The target is the KH-like domain of the GTPase Der from Citrifermentans bemidjiense: KRVTTGELNRVFTQAVDENHAPLSAGRRVKFYFATQVAVKPPSFVVFTNCPEGIHFSYERYIMNRFREAFGFNGTPLKLIFRGRD

The starting binder is a nanobody: QVQLVESGGGLVQAGGSLRLSCAASGFTERILEMRWYRQAPGKEREWVAAIFVEGGPTYYADSVKGRFTISRDNAKNTVYLQMNSLKPEDTAVYYCNVDAVNPAVILYDYWGQGTQVTVSA

A model of the two together, with the target as the first chain:
């Protein structure tokens, strides 16, 4: 299953707004854009200023929001955080 | 084979404008983001601007906001940097940079050779 980039970013932005990522070493984590890059398994790239600073519990929170919104129940997902640096 | 070819650099007086282009060709991967970086002599390379192939907002370093505009040709894998109100501090080699993904979800980072921009006082 492939979701549209517009749907993905709306769900992602809402998830972040409802539960902000913890600070990473005192820095605010910013997210720039999300896109789906594969379907088997559904795989997503999220561009951020701090890819190594995303706690695994926050990653799981985002994955669960994607499962709820897009109906990926029981499906392994792949979520990759990617930086510019 | 993958190629990133920058063009449009040159010598310009302060207050002037230049338009850089970067043509991307030979990709078997899906391009996700196209970027400009710059490196002045004796300094670390710094990010300047970014645009995503699938749309979304454009992003700029604070030092260039309001003066530089990144854009893309919808029909081509070509990214542009319109540089207005140039300052001597903008003097640098400008590099095109592309982030891409293959079907196995492996991400790749590609760089061009650079184009020189020189802004005289």
């Amino acid at each position: 299953k492939r979701v549209t980039t517009g749907e993905l970013n709306r769900v992602f932005t809402q998830a972040v707004d409802e539960n902000h990522a913890p600070l990473s070493a005192g820095r605010r984590v910013k997210f720039y854009f999300a896109t789906q890059v594969a379907v088997k398994p559904p795989s997503f790239v999220v561009f951020t200023n701090c890819p190594e600073g995303i706690h695994f519990s926050y990653e799981r929170y985002i994955m669960n929001r994607f499962r709820e919104a897009f109906g990926f129940n029981g499906t392994p997902l792949k979520l990759i955080f990617r930086g510019r640096d | 084979q993958v190629q990133l070819v920058e063009s449009g650099g040159g010598l310009v007086q302060a207050g002037g404008s230049l338009r850089l282009s970067c043509a991307a060709s030979g990709f078997t991967e899906r391009i996700l983001e196209m970027r400009w970086y710059r490196q002045a002599p004796g300094k670390e390379r710094e990010w300047v601007a970014a645009i995503f192939v699938e749309g979304g907002p454009t992003y700029y370093a604070d030092s260039v906001k309001g003066r530089f505009t990144i854009s893309r040709d919808n029909a081509k894998n070509t990214v542009y940097l319109q540089m207005n109100s140039l300052k001597p501090e903008d003097t640098a080699v400008y590099y095109c940079n592309v982030d891409a993904v293959n079907p196995a979800v492996i991400l790749y980072d590609y760089w061009g050779q650079g184009t020189q921009v020189t802004v005289s006082a």

The site lies mainly on the target's strands, where Tyr32, Phe33, Val37, Val45, Phe47 and Ile80 offer a largely hydrophobic surface, accompanied by Thr5, Thr35 and the basic Arg2, Arg82 and Arg84. The nanobody meets it with all three CDRs and two framework residues. Numbering is sequential along each chain and follows no antibody scheme. All structures and outcomes here are computed predictions, plausible but untested by experiment.

## Design 1: alanine 104 to glutamine

Ala104, in the binder's CDR3, only grazes target Lys78. With glutamine here, predicted binding is essentially unchanged from the starting design, our first baseline. The longer side chain finds no lasting partner, which probably explains the indifference.

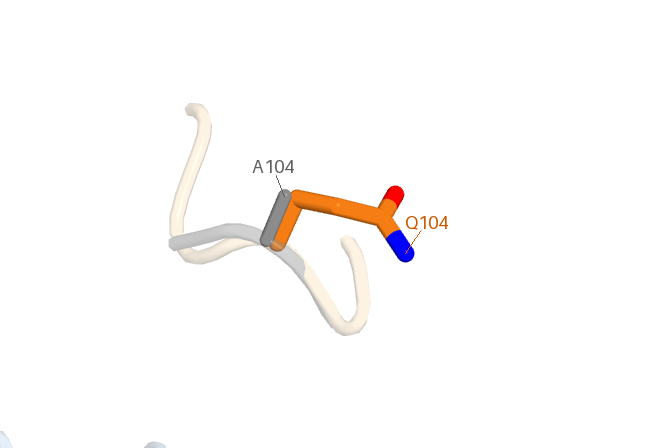
Alanine 104 (gray) to glutamine (orange), with no target residue (blue in other close-ups) near enough to draw. Throughout, dashed lines are the polar contacts of just the one model drawn; only those that persist from model to model count as bonds in the text.

## Design 2: leucine 107 to lysine

Leu107 of CDR3 rests against target Val45, Ile80 and Arg82. The lysine variant comes out far behind in the prediction and cannot be placed reliably on the target. A positive charge is presumably unwelcome between two aliphatic residues and an arginine.

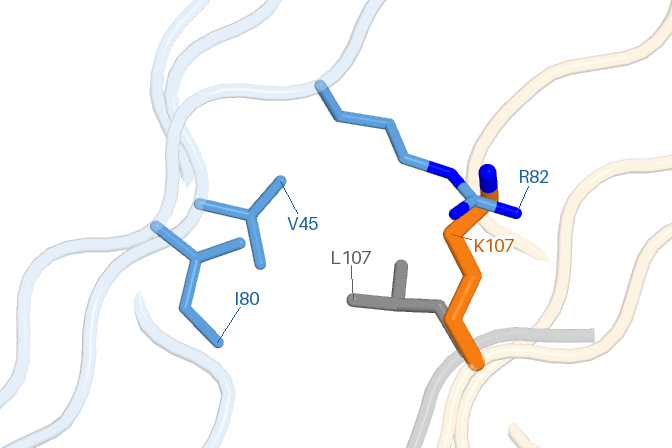
Leucine 107 to lysine, overlaid on the baseline pose beside target Val45, Ile80 and Arg82.

## Design 3: tyrosine 59 to phenylalanine

In CDR2, Tyr59 lies against target Tyr32 and hydrogen-bonds to its backbone. Removing the hydroxyl leaves predicted affinity about the same. Phenylalanine keeps the packing without the hydrogen bond, which seems to be worth little; binder Asp99 also stops packing against target Arg82.

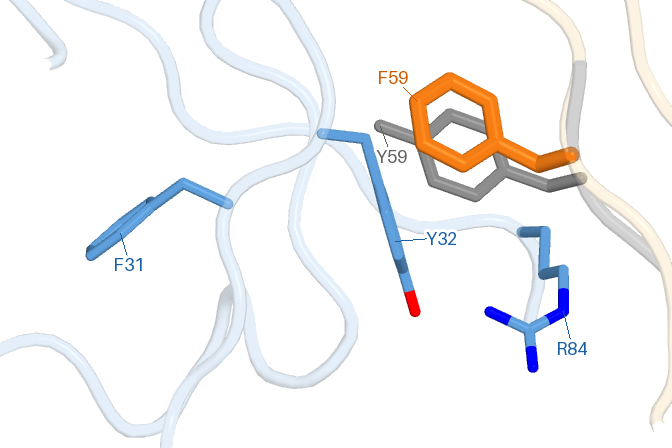
Tyrosine 59 to phenylalanine, with target Phe31, Tyr32 and Arg84.

## Design 4: alanine 104 to serine

This mutation adds a hydroxyl to the CDR3 alanine that skims target Lys78. The design finishes level with the baseline in the prediction. Serine makes no steady contact, and binder Leu107 slips off target Ile80. Position 104 appears to be peripheral.

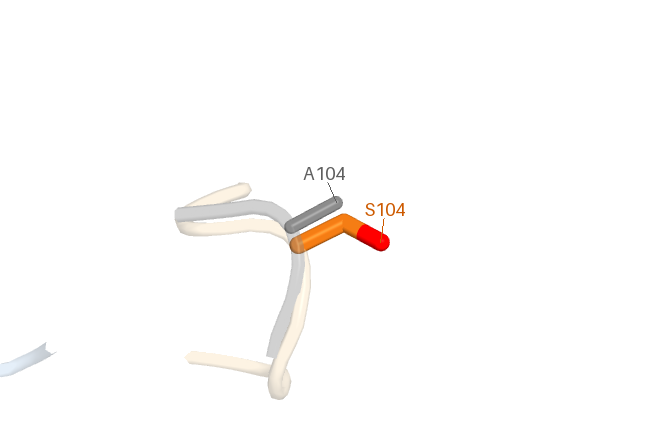
Alanine 104 to serine, with no target residue near enough to draw.

## Design 5: valine 101 to alanine

Val101 of CDR3 sits against target Val37. Trimming it to alanine reduces predicted binding. The methyl group hardly reaches Val37, while binder Glu54 loses its hydrogen bond to target Thr35 and binder Leu107 leaves target Ile80. The valine may help seat the wider interface.

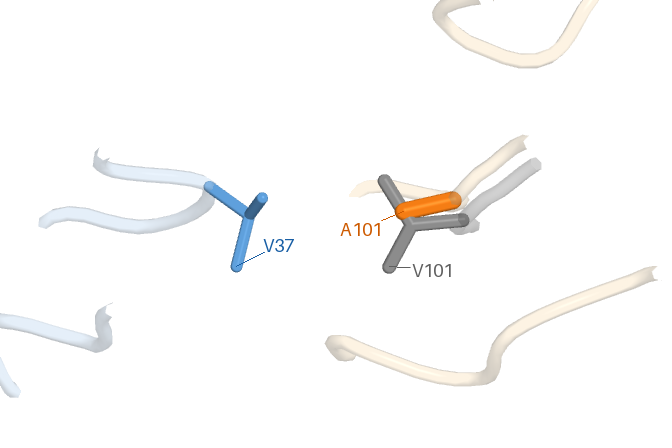
Valine 101 to alanine, beside target Val37.

## Design 6: phenylalanine 52 to glycine

Phe52 of CDR2 nestles among the target aromatics Tyr32, Phe33 and Phe47. Predicted affinity is far lower with glycine, and no convincing complex emerges. Deleting the ring probably leaves a hole in this aromatic cluster.

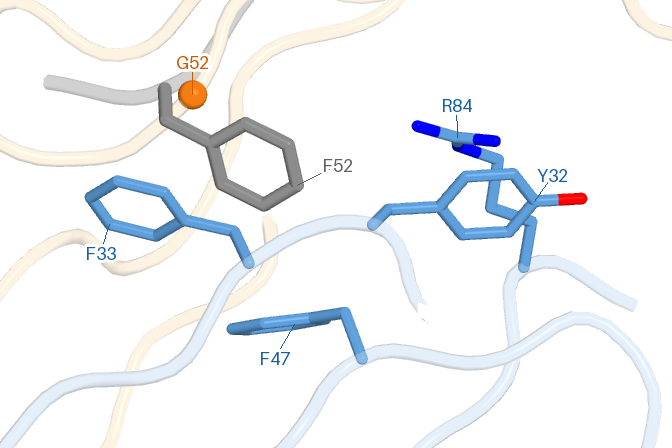
Phenylalanine 52 to glycine, overlaid on the baseline pose with target Tyr32, Phe33 and Phe47.

## Design 7: arginine 30 to proline

Arg30 of CDR1 hydrogen-bonds to target Thr35 and the backbone of Gln36, close to the like charge of target Arg2. Proline sharply reduces predicted binding and leaves the binder's position uncertain. It restricts the backbone and lacks an amide hydrogen, so the damage may come from a distorted loop.

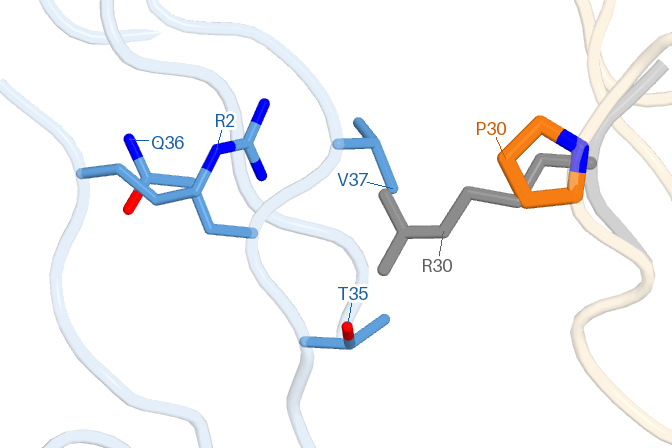
Arginine 30 to proline, overlaid on the baseline pose with target Arg2, Thr35, Gln36 and Val37.

## Design 8: arginine 35 to tyrosine

The binder's Arg35, in CDR1, lies against target Arg84 although both are positive. With tyrosine, the design falls far behind in the prediction. There is no dependable pose to inspect, but any relief from repulsion seems outweighed, perhaps by the poor fit of a rigid ring.

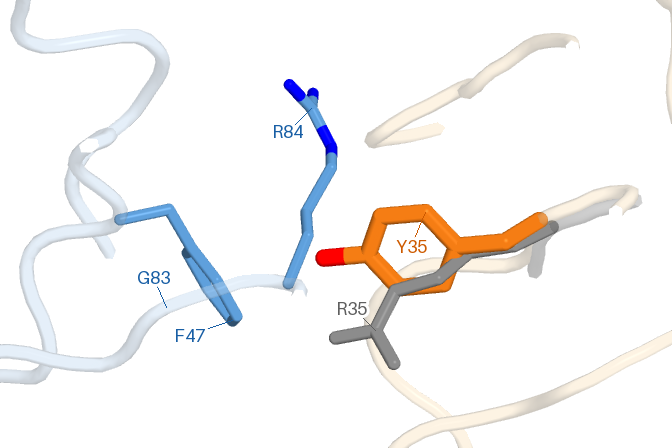
Arginine 35 to tyrosine, overlaid on the baseline pose with target Phe47, Gly83 and Arg84.

## Design 9: phenylalanine 52 to leucine

Leucine replaces the CDR2 ring that touches target Tyr32, Phe33 and Phe47. Predicted binding is greatly reduced, with no well-defined docking. Hydrophobicity alone is apparently insufficient; the cluster probably needs the reach and flat face of a ring.

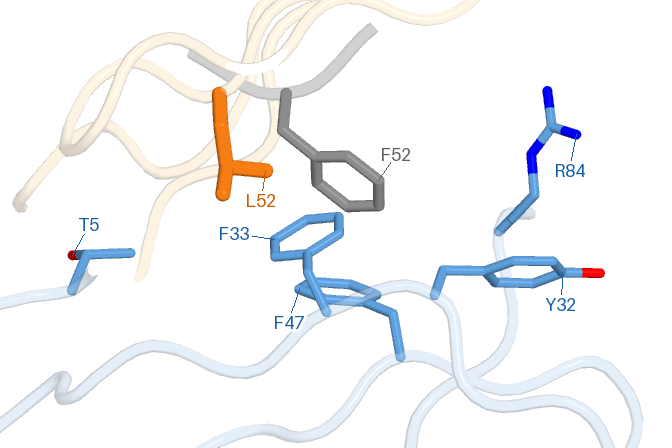
Phenylalanine 52 to leucine, with target residues including Tyr32, Phe33 and Phe47.

## Design 10: arginine 35 to isoleucine

Here the CDR1 arginine alongside target Arg84 becomes short, branched and nonpolar. Predicted affinity is much lower, and the binder finds no settled placement. Since tyrosine fares similarly, arginine's length or polar tip may matter, though the contacts do not tell us which.

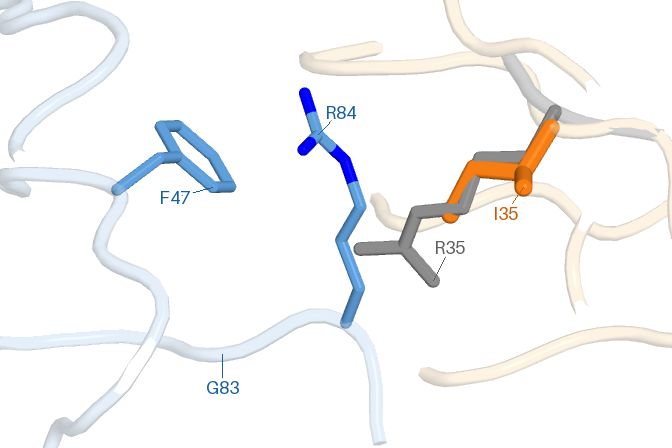
Arginine 35 to isoleucine, overlaid on the baseline pose with target Phe47, Gly83 and Arg84.

## Design 11: proline 57 to lysine

Pro57 of CDR2 makes only glancing contact with target Tyr32. Lysine puts the design far behind in the prediction, without a trustworthy pose. So light a contact cannot explain this; the proline may shape CDR2, or added positive charge may suit this basic site poorly.

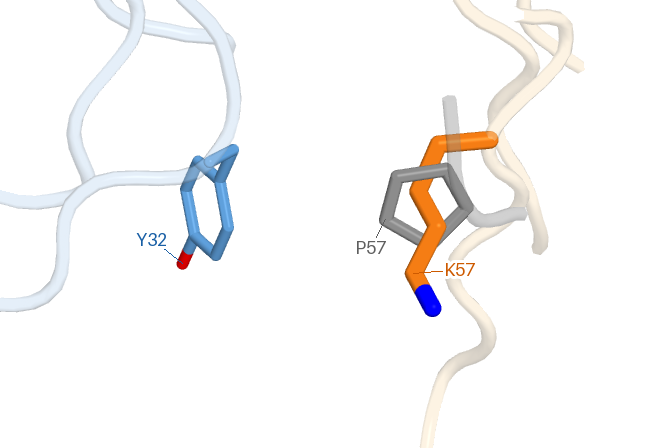
Proline 57 to lysine, overlaid on the baseline pose beside target Tyr32.

## Design 12: tyrosine 59 to leucine

This CDR2 mutation removes both the ring that rests on target Tyr32 and the hydroxyl that bonds to its backbone. Predicted binding is improved, and the Leu59 design becomes the baseline. Leucine still touches Tyr32, and binder Arg35 now lies near target Arg82, a like-charge approach that hardly explains the gain. Because phenylalanine made no difference, the benefit probably comes from leucine's smaller, branched shape rather than from losing the hydroxyl.

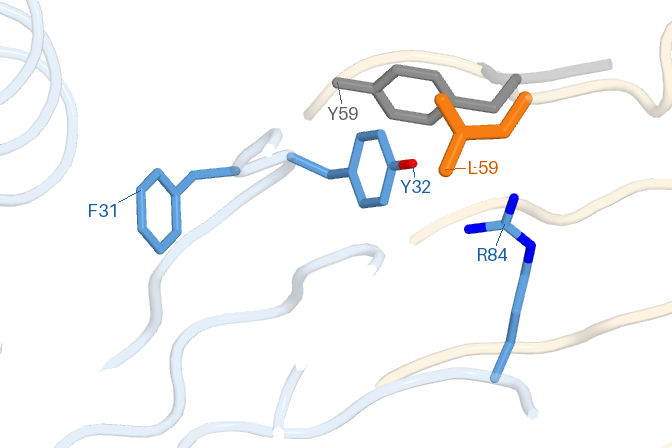
Tyrosine 59 to leucine, with target Phe31, Tyr32 and Arg84.

## Design 13: leucine 32 to proline

In the new baseline, Leu32 of CDR1 covers target Val37, Val45 and Phe47. Proline gives far lower predicted affinity and no credible binding mode. It likely both removes hydrophobic packing and strains the backbone, effects this design cannot separate.

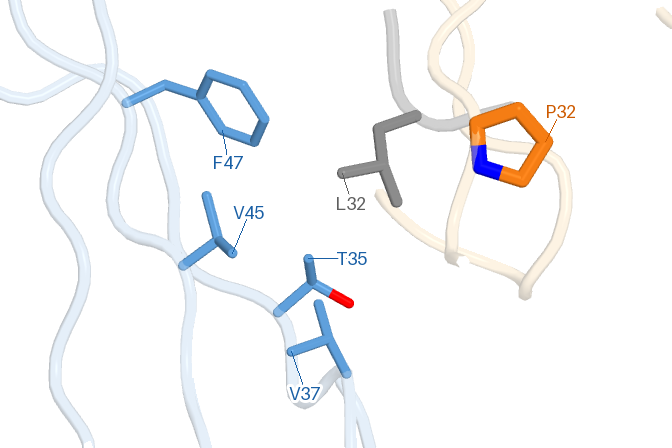
Leucine 32 to proline, with target Thr35, Val37, Val45 and Phe47.

## Design 14: phenylalanine 52 to isoleucine

Isoleucine now takes the place of the CDR2 ring amid target Tyr32, Phe33 and Phe47. Predicted binding drops steeply, and the complex is poorly defined. Together with glycine and leucine, this suggests that the position needs an aromatic side chain.

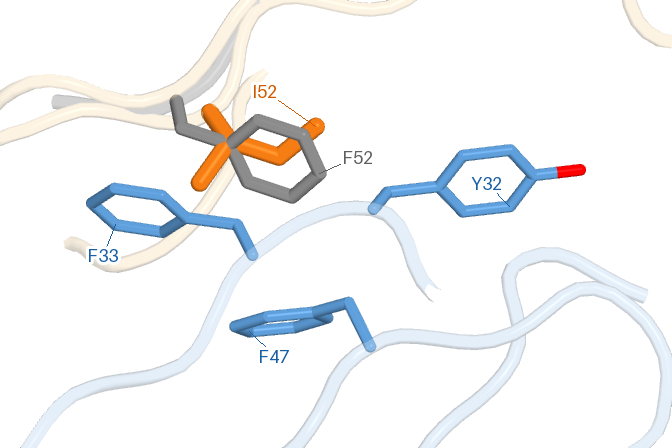
Phenylalanine 52 to isoleucine, overlaid on the baseline pose with target Tyr32, Phe33 and Phe47.

## Design 15: glutamate 54 to isoleucine

Glu54 of CDR2 hydrogen-bonds to target Thr5 and Thr35 and leans on Phe33. The isoleucine design comes out behind in the prediction. The new side chain only brushes those residues, and binder Arg30 also loses its bond to Thr35, though binder Pro57 gains contact with Phe33. The threonine hydroxyls seem to want a polar partner.

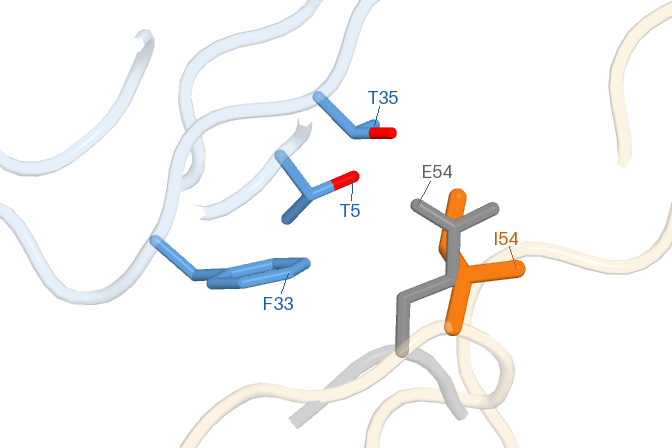
Glutamate 54 to isoleucine, with target Thr5, Phe33 and Thr35.

## Design 16: arginine 30 to glutamate

In this baseline, binder Arg30 bonds to target Thr35 and the Gln36 backbone, touches Val37 and sits near Arg2. Reversing its charge leaves predicted binding about unchanged. Glutamate merely grazes Val37, while binder Leu107 picks up target Val45. Either the hydrogen bonds are dispensable or easing the repulsion offsets their loss, and proline's earlier effect looks more like a backbone problem.

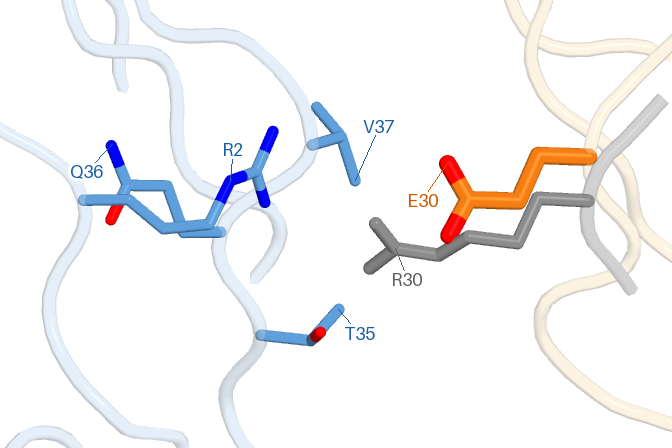
Arginine 30 to glutamate, with target Arg2, Thr35, Gln36 and Val37.

## Design 17: valine 101 to leucine

The CDR3 valine facing target Val37 grows by one carbon. Predicted affinity is far lower. Leucine still meets Val37, but binder Leu107 trades target Ile80 for Val45, binder Val105 leaves target Ser43, and binder Glu54 loses its bond to target Thr5. The extra bulk probably displaces the binder; with alanine also behind, the space seems sized for valine.

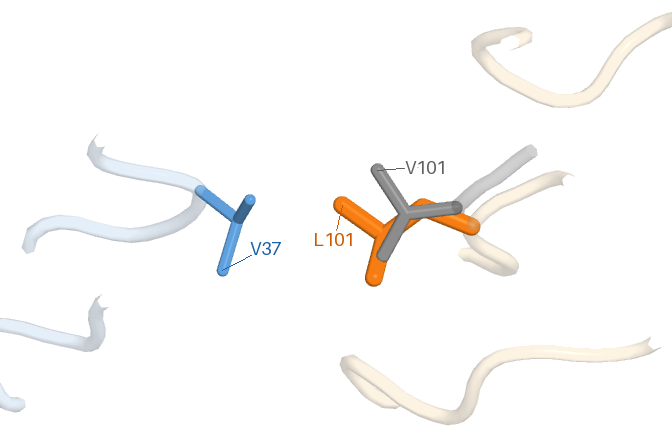
Valine 101 to leucine, beside target Val37.

## Design 18: aspartate 99 to leucine

Asp99 of CDR3 lies against target Arg82 and forms a salt bridge with it. Leucine comes out ahead in the prediction and joins Leu59 in the baseline. It reaches target Phe47, while binder Asp109 takes over the bridge to Arg82. Binder Pro57 and Leu107 also gain packing against target Phe33 and Val45, respectively. The likely advantage is more hydrophobic burial with the arginine still paired.

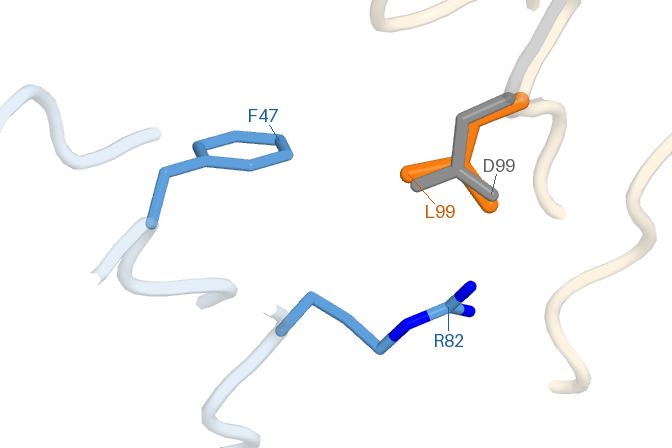
Aspartate 99 to leucine, with target Phe47 and Arg82.

## Design 19: leucine 99 to tyrosine

The binder's new Leu99, resting on target Phe47, becomes aromatic. Predicted affinity holds about steady, so leucine stays. Tyrosine touches both Phe47 and target Arg82; binder Glu33 and Asn97 gain polar contacts with that arginine, and binder Arg35 bonds to the backbone of target Arg84. However, binder Leu32, Pro57 and Val105 lose their respective packing against target Phe47, Phe33 and Ser43, so gains and losses may cancel.

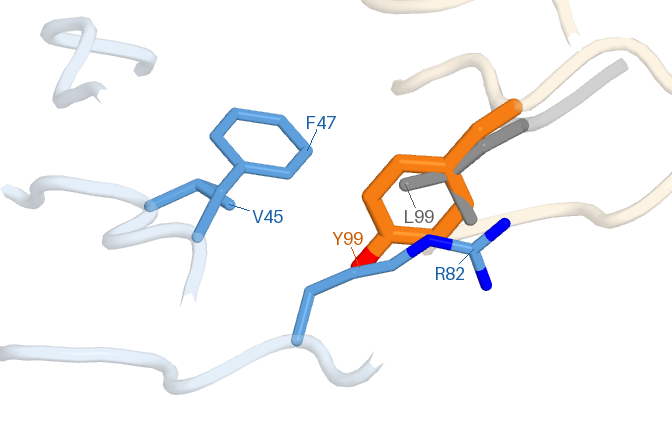
Leucine 99 to tyrosine, with target Val45, Phe47 and Arg82.

## The final design and the target's preferences

The best design carries tyrosine 59 to leucine and aspartate 99 to leucine: QVQLVESGGGLVQAGGSLRLSCAASGFTERILEMRWYRQAPGKEREWVAAIFVEGGPTLYADSVKGRFTISRDNAKNTVYLQMNSLKPEDTAVYYCNVLAVNPAVILYDYWGQGTQVTVSA

Its predicted binding is much improved over the start, and its interface is modelled with moderate confidence.

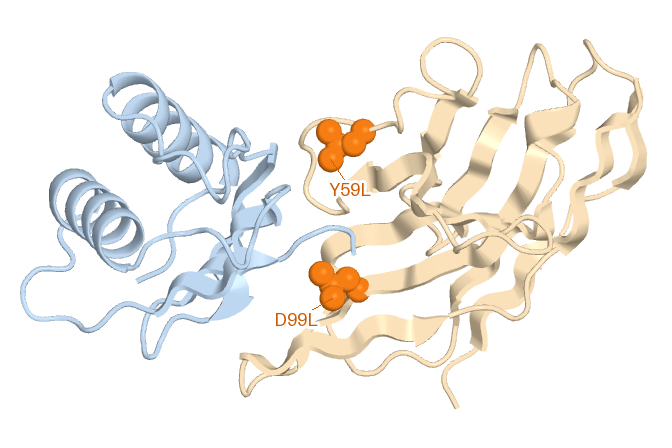
The final complex, with the target pale blue, the binder pale orange, and binder Leu59 and Leu99 as orange spheres.

The predictions favor closely fitted hydrophobic side chains over the target's strands. On the binder, that means phenylalanine at 52 for the aromatic cluster, valine at 101 against target Val37, and leucines at 32 and 107. Leucine does better than either aromatic tried at 59, and leucine or tyrosine suits 99, over target Phe47.

Among the binder's polar residues, the predictions favor keeping Glu54 for the target's threonines, Arg35 despite its positive neighbors, and probably an acidic partner for target Arg82. Binder position 104 tolerates serine or glutamine, and 30 tolerates glutamate. The changes to avoid are proline at 30 or 32, lysine at 57 or 107, hydrophobic replacements at 35 or 54, a smaller or larger residue at 101, and loss of the ring at 52.